# Mutating a nanobody against halocyanin

A tryptophan sits in a helical stretch of halocyanin, sharing its neighborhood with several acidic side chains and a pair of arginines. This protein, from Halomarina oriensis, is our target, and the sequence may represent only one domain of it. All structures and binding outcomes here come from computation, and none from experiment.

Target: MVGTVVVRGAEGNAPSAPTVVRPETDHVVQMTPDSFVPETLTVEVGASVGWVNGTGIAHSVTASEGRIPDEAAYFASGGFENEDAARADWEGPREGDVTHDQPYTHTFETPGEYDYFCILHEESMRGTVRVTD

Starting nanobody: QVKLEESGGGLVQAGRSLRLSCAASEHLSDLLFVGWFRQAPGKERESVAVIWSDSGYKSYADSVKGRFTISRDNAKKTLYLQMNSLKPEDTAVYYCAARGPDPDSEMSWGQGTQVTVSS

Backbone model:
């Protein structure tokens, strides 16, 4: 029996199943097809949080401007300075897409409640980080 | 792939108003977002105004905030752009465009409608 195996693909070789990159953060939030798990996460000031998307479904982590502490830095996957910029990204390059090899991380420095959402699933996919001092 | 057709362009004096329409082959609520883009001669195409279908959130380019209003009629599959206080700098080809429902799909574009604002 000939043991030679030839594997062919449209754009070269087919890689093994994608490995989900796990961030080295104090906390991790999992992104499911339609949710953040946990939906509400309580952390201490200075804690780091990583968002991981192993689903293959496009997702963002986007702070709801006006629903985060007044003195807090805005946060969004892709590194945008405000909600309008984070949304505009999806009209073009989609740098805010959290992929299996590109988790999003953020460190929370200001106490308070931070509401956020996925731009693509805004009505159903929402989360909250509660930062305690 | 959604099909999009713009109408309502034309020549208009500065300071006046114009309303663009975009007819879509699908309900606008079935798309990820739908919006208006424009390209002036010798310039890159730019986003003007976008409606996100799930939330109804509206975004505007800074240059048109307070002057332009995007709206939709989902029953008529029609997107609108009300353009008030027009300036010569608003002269461009205006495109209706959309993405979705699959976020990985290419943008769908209309053929465009010319808006010319004279001083």
């Amino acid at each position: 029996m000939v043991g030679t195996v030839v594997v062919r693909g449209a754009e070269g070789n087919a890689p093994s199943a994608p490995t989900v990159v796990r961030p080295e953060t104090d906390h991790v939030v999992q992104m499911t097809p339609d949710s953040f798990v946990p939906e509400t996460l309580t952390v201490e000031v200075g804690a780091s949080v990583g968002w991981v998307n192993g689903t293959g479904i496009a997702h963002s982590v986007t702070a709801s401007e006006g629903r985060i502490p007044d003195e807090a830095a805005y946060f969004a996957s892709g590194g945008f300075e405000n909600e309008d910029a984070a949304r505009a990204d999806w009209e073009g390059p989609r740098e805010g897409d959290v992929t299996h090899d590109q988790p999003y991380t953020h460190t929370f420095e200001t106490p308070g409640e931070y509401d956020y959402f996925c731009i693509l699933h805004e009505e159903s996919m929402r989360g909250t980080v509660r930062v305690t001092d | 792939q959604v099909k999009l057709e713009e109408s309502g362009g034309g020549l208009v004096q500065a300071g006046r108003s114009l309303r663009l329409s975009c007819a879509a082959s699908e309900h606008l609520s079935d798309l990820l977002f739908v919006g208006w883009f424009r390209q002036a001669p010798g310039k890159e195409r730019e986003s003007v105004a976008v409606i996100w279908s799930d939330s109804g959130y509206k975004s505007y380019a800074d240059s048109v905030k307070g002057r332009f209003t995007i709206s939709r009629d989902n029953a008529k599959k029609t997107l609108y752009l009300q353009m008030n206080s027009l300036k010569p700098e608003d002269t461009a080809v205006y495109y209706c465009a959309a993405r979705g429902p699959d976020p990985d799909s290419e943008m769908s574009w209309g053929q465009g409608t010319q808006v010319t604002v004279s001083s």

Residues are numbered sequentially along each chain, not by an antibody scheme. Mutations are always in the binder, and each variant is built from and compared with the current lead, the best design so far. The first lead is the starting nanobody, which has no reliably modelled pose.

## D54->R and S55->R

Problem: What happens when adjacent CDR2 residues both become arginine?

Solution: The variant is a poorer predicted binder. Neither it nor the lead docks reliably, so contacts cannot explain the result. Although the target is acidic, adding positive charge here is not enough.

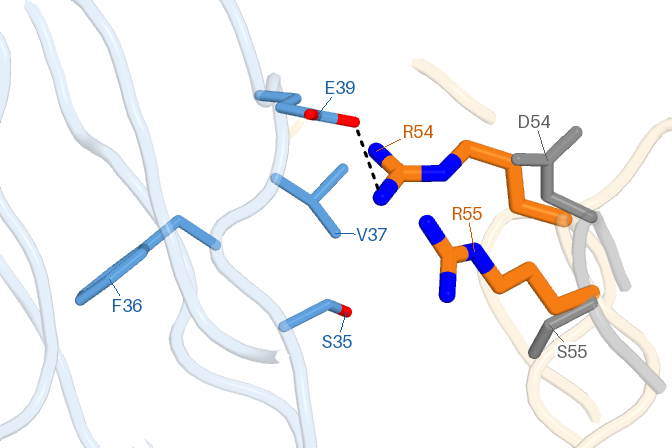
D54->R and S55->R near target S35, F36, V37 and E39, with the old binder overlaid on the new pose; old side chains are gray, new ones orange and target residues blue. Only one of the repeated predictions is pictured each time, with dashes for its possible hydrogen bonds; the description keeps to bonds found in a majority of the models.

## R99->T

Problem: How does a short, neutral threonine compare with arginine in CDR3?

Solution: R99->T gives a poorer predicted binder. The pose is uncertain both before and after, leaving no structural explanation. The starting sequence remains the lead.

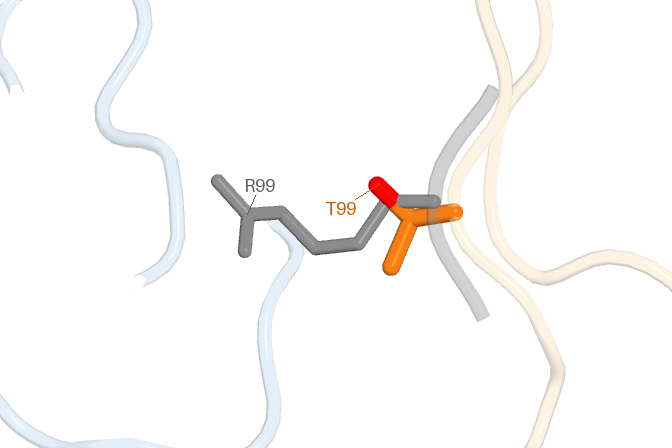
R99->T, with the old binder overlaid on the new pose and no target residue near enough to draw.

## P101->F

Problem: What follows from replacing a CDR3 proline with phenylalanine?

Solution: This is a better predicted binder, and it becomes the current lead. A credible pose now appears, in which binder F101 just grazes target L120. So light a touch hardly explains the gain; removing proline's backbone constraint may also let the loop settle differently.

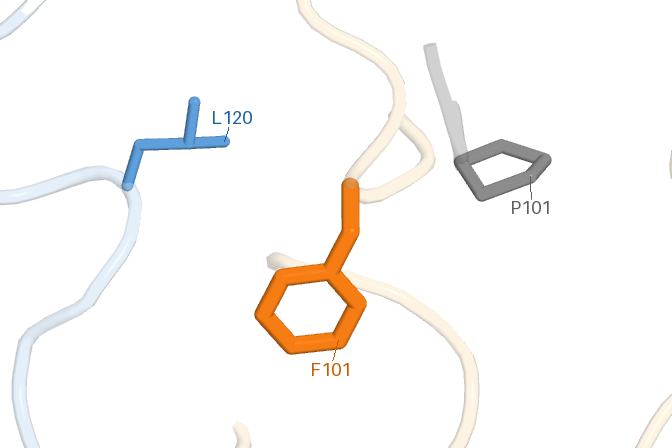
P101->F beside target L120.

## S59->T

Problem: Does an extra methyl group matter at this CDR2 position?

Solution: It does, making a poorer predicted binder. Binder S59 brushes target D84, whereas the threonine variant cannot be placed reliably. Threonine keeps the hydroxyl, so its branched shape is the likely difficulty.

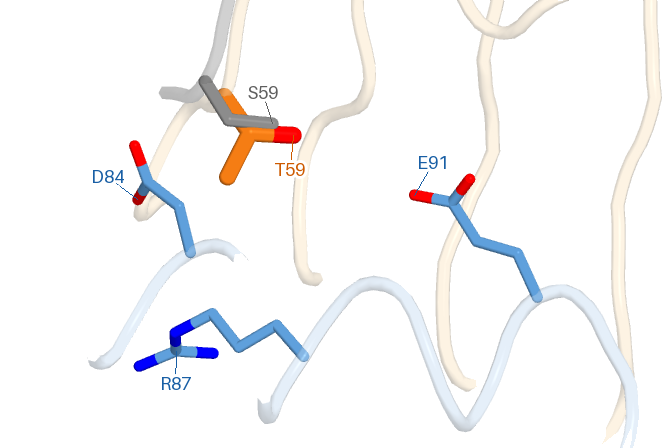
S59->T with target D84, R87 and E91.

## F33->S

Problem: What is the effect of exchanging a CDR1 aromatic ring for a small polar group?

Solution: The result is a far poorer predicted binder. Binder F33 rests against target W90 and E91, and with serine the model no longer settles on a pose. The ring probably supplies a broad nonpolar surface that serine cannot replace.

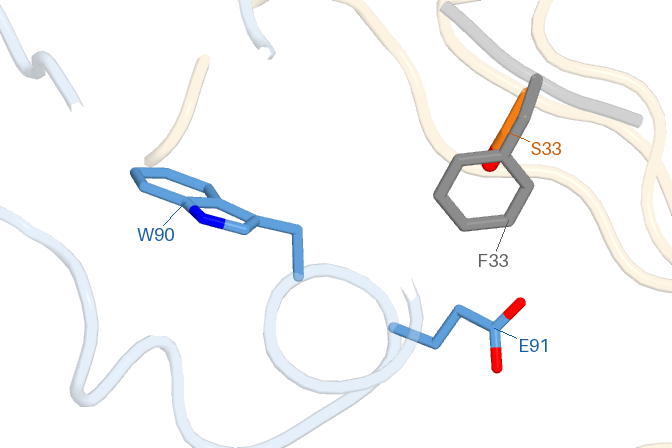
F33->S with target W90 and E91.

## Y57->R

Problem: How does arginine fare in place of this CDR2 tyrosine?

Solution: Y57->R yields a much poorer predicted binder, with no dependable pose. Binder Y57 lies against target E83 and R87 and hydrogen-bonds to D84. Arginine could in principle pair with the acids, but it gives up the flat ring and may be repelled by R87.

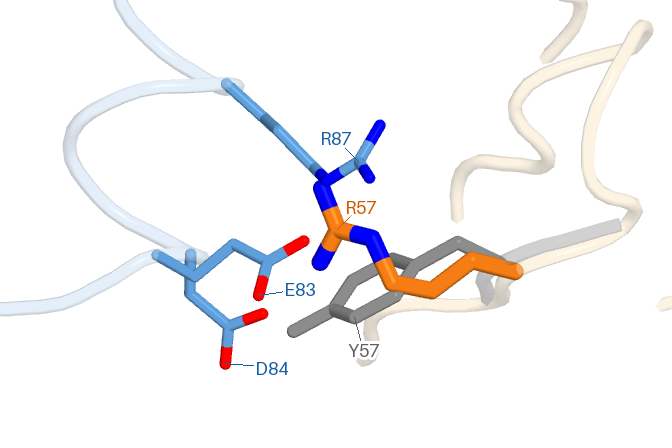
Y57->R with target E83, D84 and R87, the variant overlaid on the earlier pose.

## R99->D

Problem: What does reversing the charge at binder position 99 do?

Solution: It makes a far poorer predicted binder. In the lead, binder R99 hydrogen-bonds to the backbone of target W90 while sitting near the like-charged R94. Aspartate might seem to suit R94, yet the pose becomes uncertain. Arginine's reach and hydrogen-bond donors plausibly outweigh the repulsion.

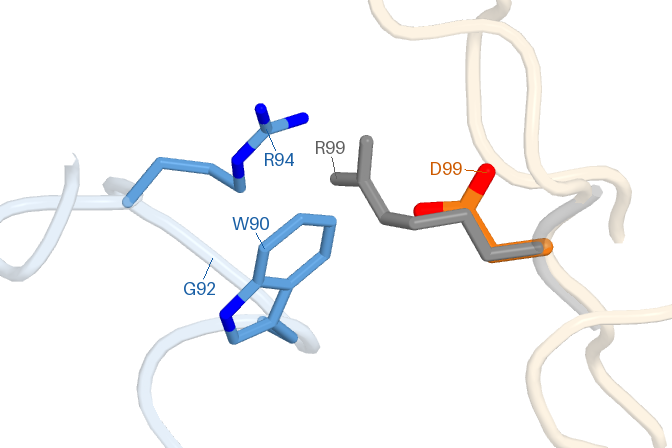
R99->D with target W90, G92 and R94, the variant overlaid on the earlier pose.

## F33->A and D54->E

Problem: What comes of shrinking a CDR1 side chain while lengthening an acid in CDR2?

Solution: Together they make a poorer predicted binder. Binder A33 still meets target W90 but loses E91. Where binder D54 lay against target E123, E54 only skims L120 through E123.

The interface also shifts. Binder F37 and V50 reach target W90, and binder S55 reaches target E122. Meanwhile, binder Y57 leaves target E83, and binder P103 loses its backbone hydrogen bond to target R94. Losing the ring fits the F33->S result, but neither mutation is tested alone.

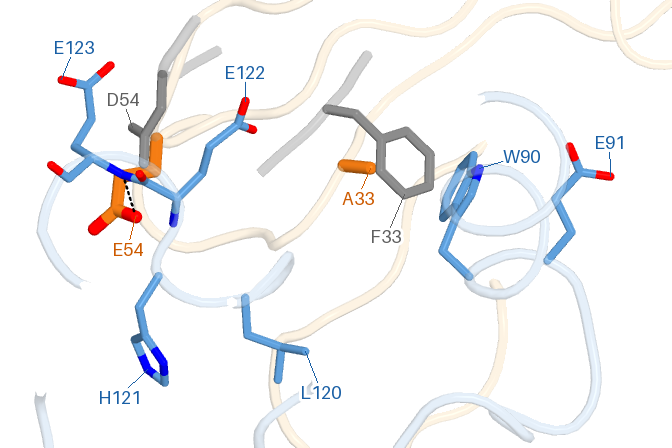
F33->A and D54->E with target W90, E91 and L120 through E123.

## L32->H

Problem: How does histidine compare with leucine in CDR1?

Solution: The variant is a far better predicted binder and takes over as the current lead. Binder L32 touched target W90 and L120. H32 nestles against target I119 and L120 and hydrogen-bonds to the I119 backbone. Its ring can cover nonpolar surface while satisfying a polar backbone group, which probably helps fix the pose.

Elsewhere, binder W52 gains contact with target E91. Binder S59 settles against target D84, with which binder K65 now forms a salt bridge. Binder R99 is no longer close to target R94.

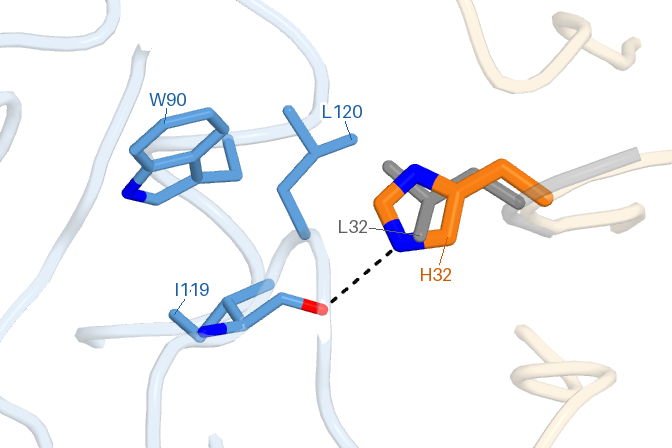
L32->H with target W90, I119 and L120.

## S59->K and R99->G

Problem: What if CDR2 gains a lysine while CDR3 trades an arginine for glycine?

Solution: The pair produces a much poorer predicted binder that cannot be docked reliably. In the lead, binder S59 contacts target D84, and binder R99 hydrogen-bonds to the target W90 backbone. Lysine may be too bulky, and glycine has no side chain to make that bond, but their effects cannot be separated.

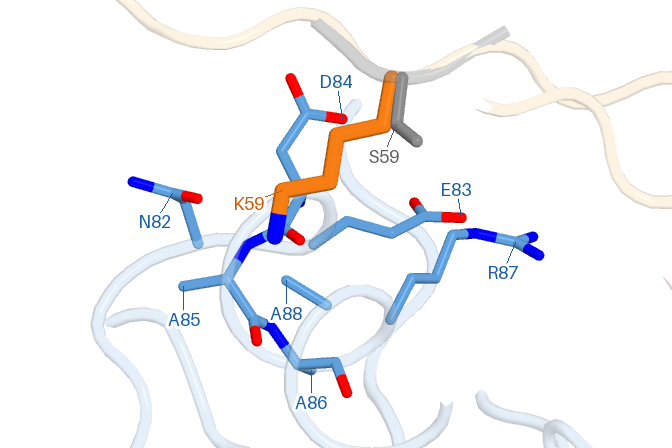
S59->K with target N82 through A88, the variant overlaid on the earlier pose.

## S59->T with H32 present

Problem: How does threonine fare at binder position 59 in the current lead?

Solution: Again it is a poorer predicted binder. This time the pose holds, and binder T59 adds target R87 to serine's contact with D84. The contacts do not explain the decline, though both threonine results suggest that branching fits badly here.

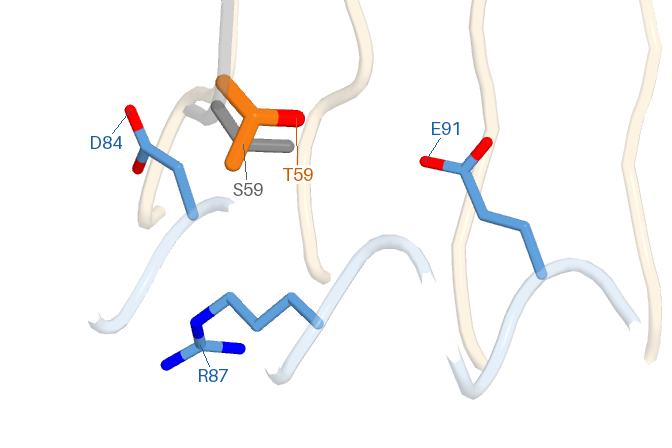
S59->T with target D84, R87 and E91.

## S59->D

Problem: What does aspartate do at the same position?

Solution: A far poorer predicted binder results, and the pose is no longer trustworthy. Binder S59 sits against target D84, so the mutation would bring negative charges together. Repulsion probably adds to the cost of a larger side chain.

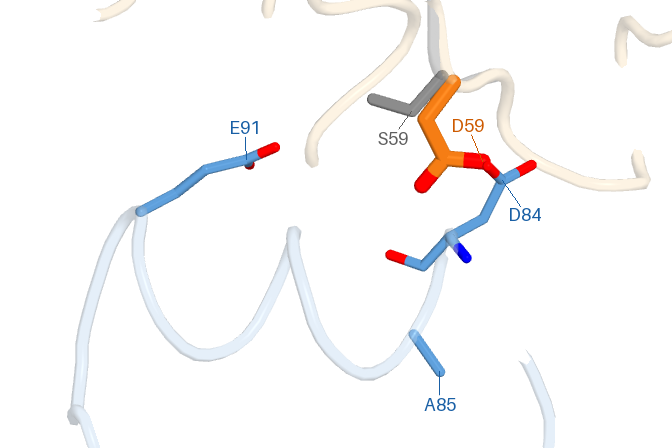
S59->D with target D84, A85 and E91, the variant overlaid on the earlier pose.

## K58->R and F101->Y

Problem: What is the combined effect of conservative mutations in CDR2 and CDR3?

Solution: They give a better predicted binder, and both carry forward into the current lead. Local contacts hardly change: binder residue 58 still grazes target D84, and binder residue 101 still grazes target L120.

Elsewhere, binder H32 gains contact with target W90. New hydrogen bonds link binder D54 to the target E122 backbone, and the binder Y60 backbone to target D84. Binder D104 loses its salt bridge with target R94. A subtle reseating may explain the gain, which cannot be assigned to either mutation alone.

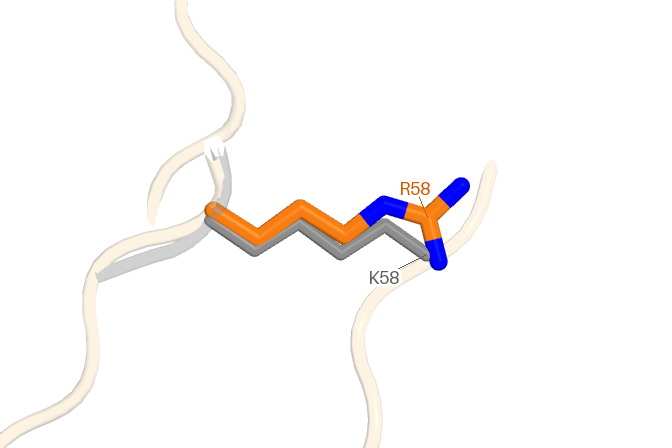
K58->R, with no target residue near enough to draw.

## H32->R

Problem: What changes when binder position 32 carries arginine?

Solution: H32->R is a far poorer predicted binder, lacking a reliable pose. Binder H32 fits against target W90, I119 and L120 and hydrogen-bonds to the I119 backbone. Arginine can donate hydrogen bonds too, but its length and full charge probably suit this largely nonpolar spot badly.

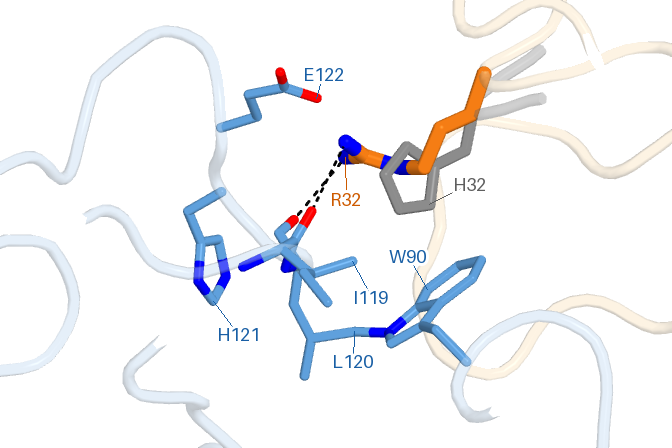
H32->R with target W90 and I119 through E122.

## Y57->E

Problem: How does glutamate compare with tyrosine at binder position 57?

Solution: The variant is a much poorer predicted binder, and its placement is uncertain. Binder Y57 covers target E83 and R87 and hydrogen-bonds to D84. Glutamate might attract R87, but it would face the neighboring acids. Since either charge fares badly, the ring and its hydroxyl seem to be what matter.

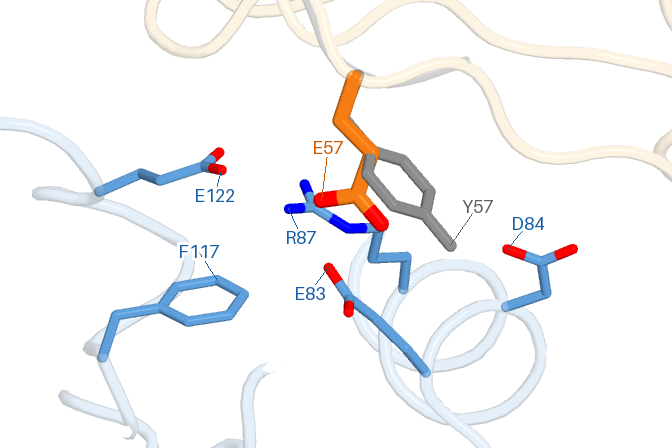
Y57->E with target E83, D84, R87, F117 and E122, the variant overlaid on the earlier pose.

## What this target wants from a binder

The best design carries L32->H, K58->R and P101->Y, the last by way of phenylalanine. It is a far better predicted binder than the start, with a confidently modelled interface.

Final nanobody: QVKLEESGGGLVQAGRSLRLSCAASEHLSDLHFVGWFRQAPGKERESVAVIWSDSGYRSYADSVKGRFTISRDNAKKTLYLQMNSLKPEDTAVYYCAARGYDPDSEMSWGQGTQVTVSS

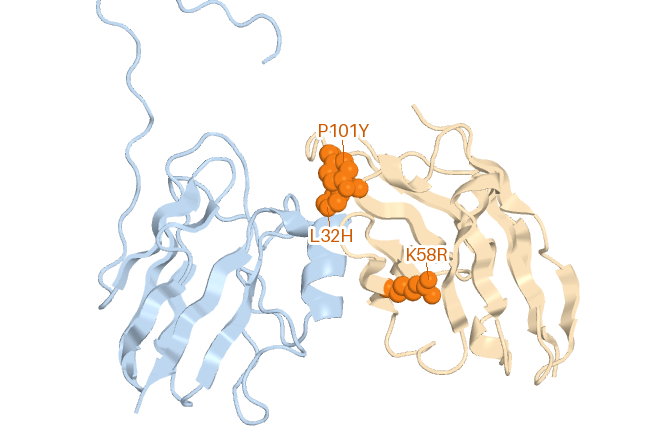
The final complex, with the target pale blue, the binder pale orange and side chains that differ from the start as orange spheres.

Around target W90, E91, I119 and L120, the predictions favor rings. Binder H32 combines nonpolar contact with a backbone hydrogen bond, and F33 lies against target E91. Binder W52, never mutated here, spans target R87, W90, E91 and I119.

Along target E83, D84 and R87, they favor tyrosine at binder position 57 and a small, neutral serine at 59, supported by the binder's Y60 backbone and K65 salt bridge. At the target's E122 and E123, the binder keeps D54 and S55, both hydrogen-bonded to E122.

In CDR3, they favor arginine at 99, which hydrogen-bonds to the backbone of target W90 and E91 despite again lying near target R94. An aromatic residue does better than proline at binder position 101.

The predictions argue against arginine at binder position 32, small residues at 33, either charge at 57, threonine or aspartate at 59, and shorter replacements for R99. On this acidic target, they favor shape and well-placed hydrogen bonds over simply adding opposite charge.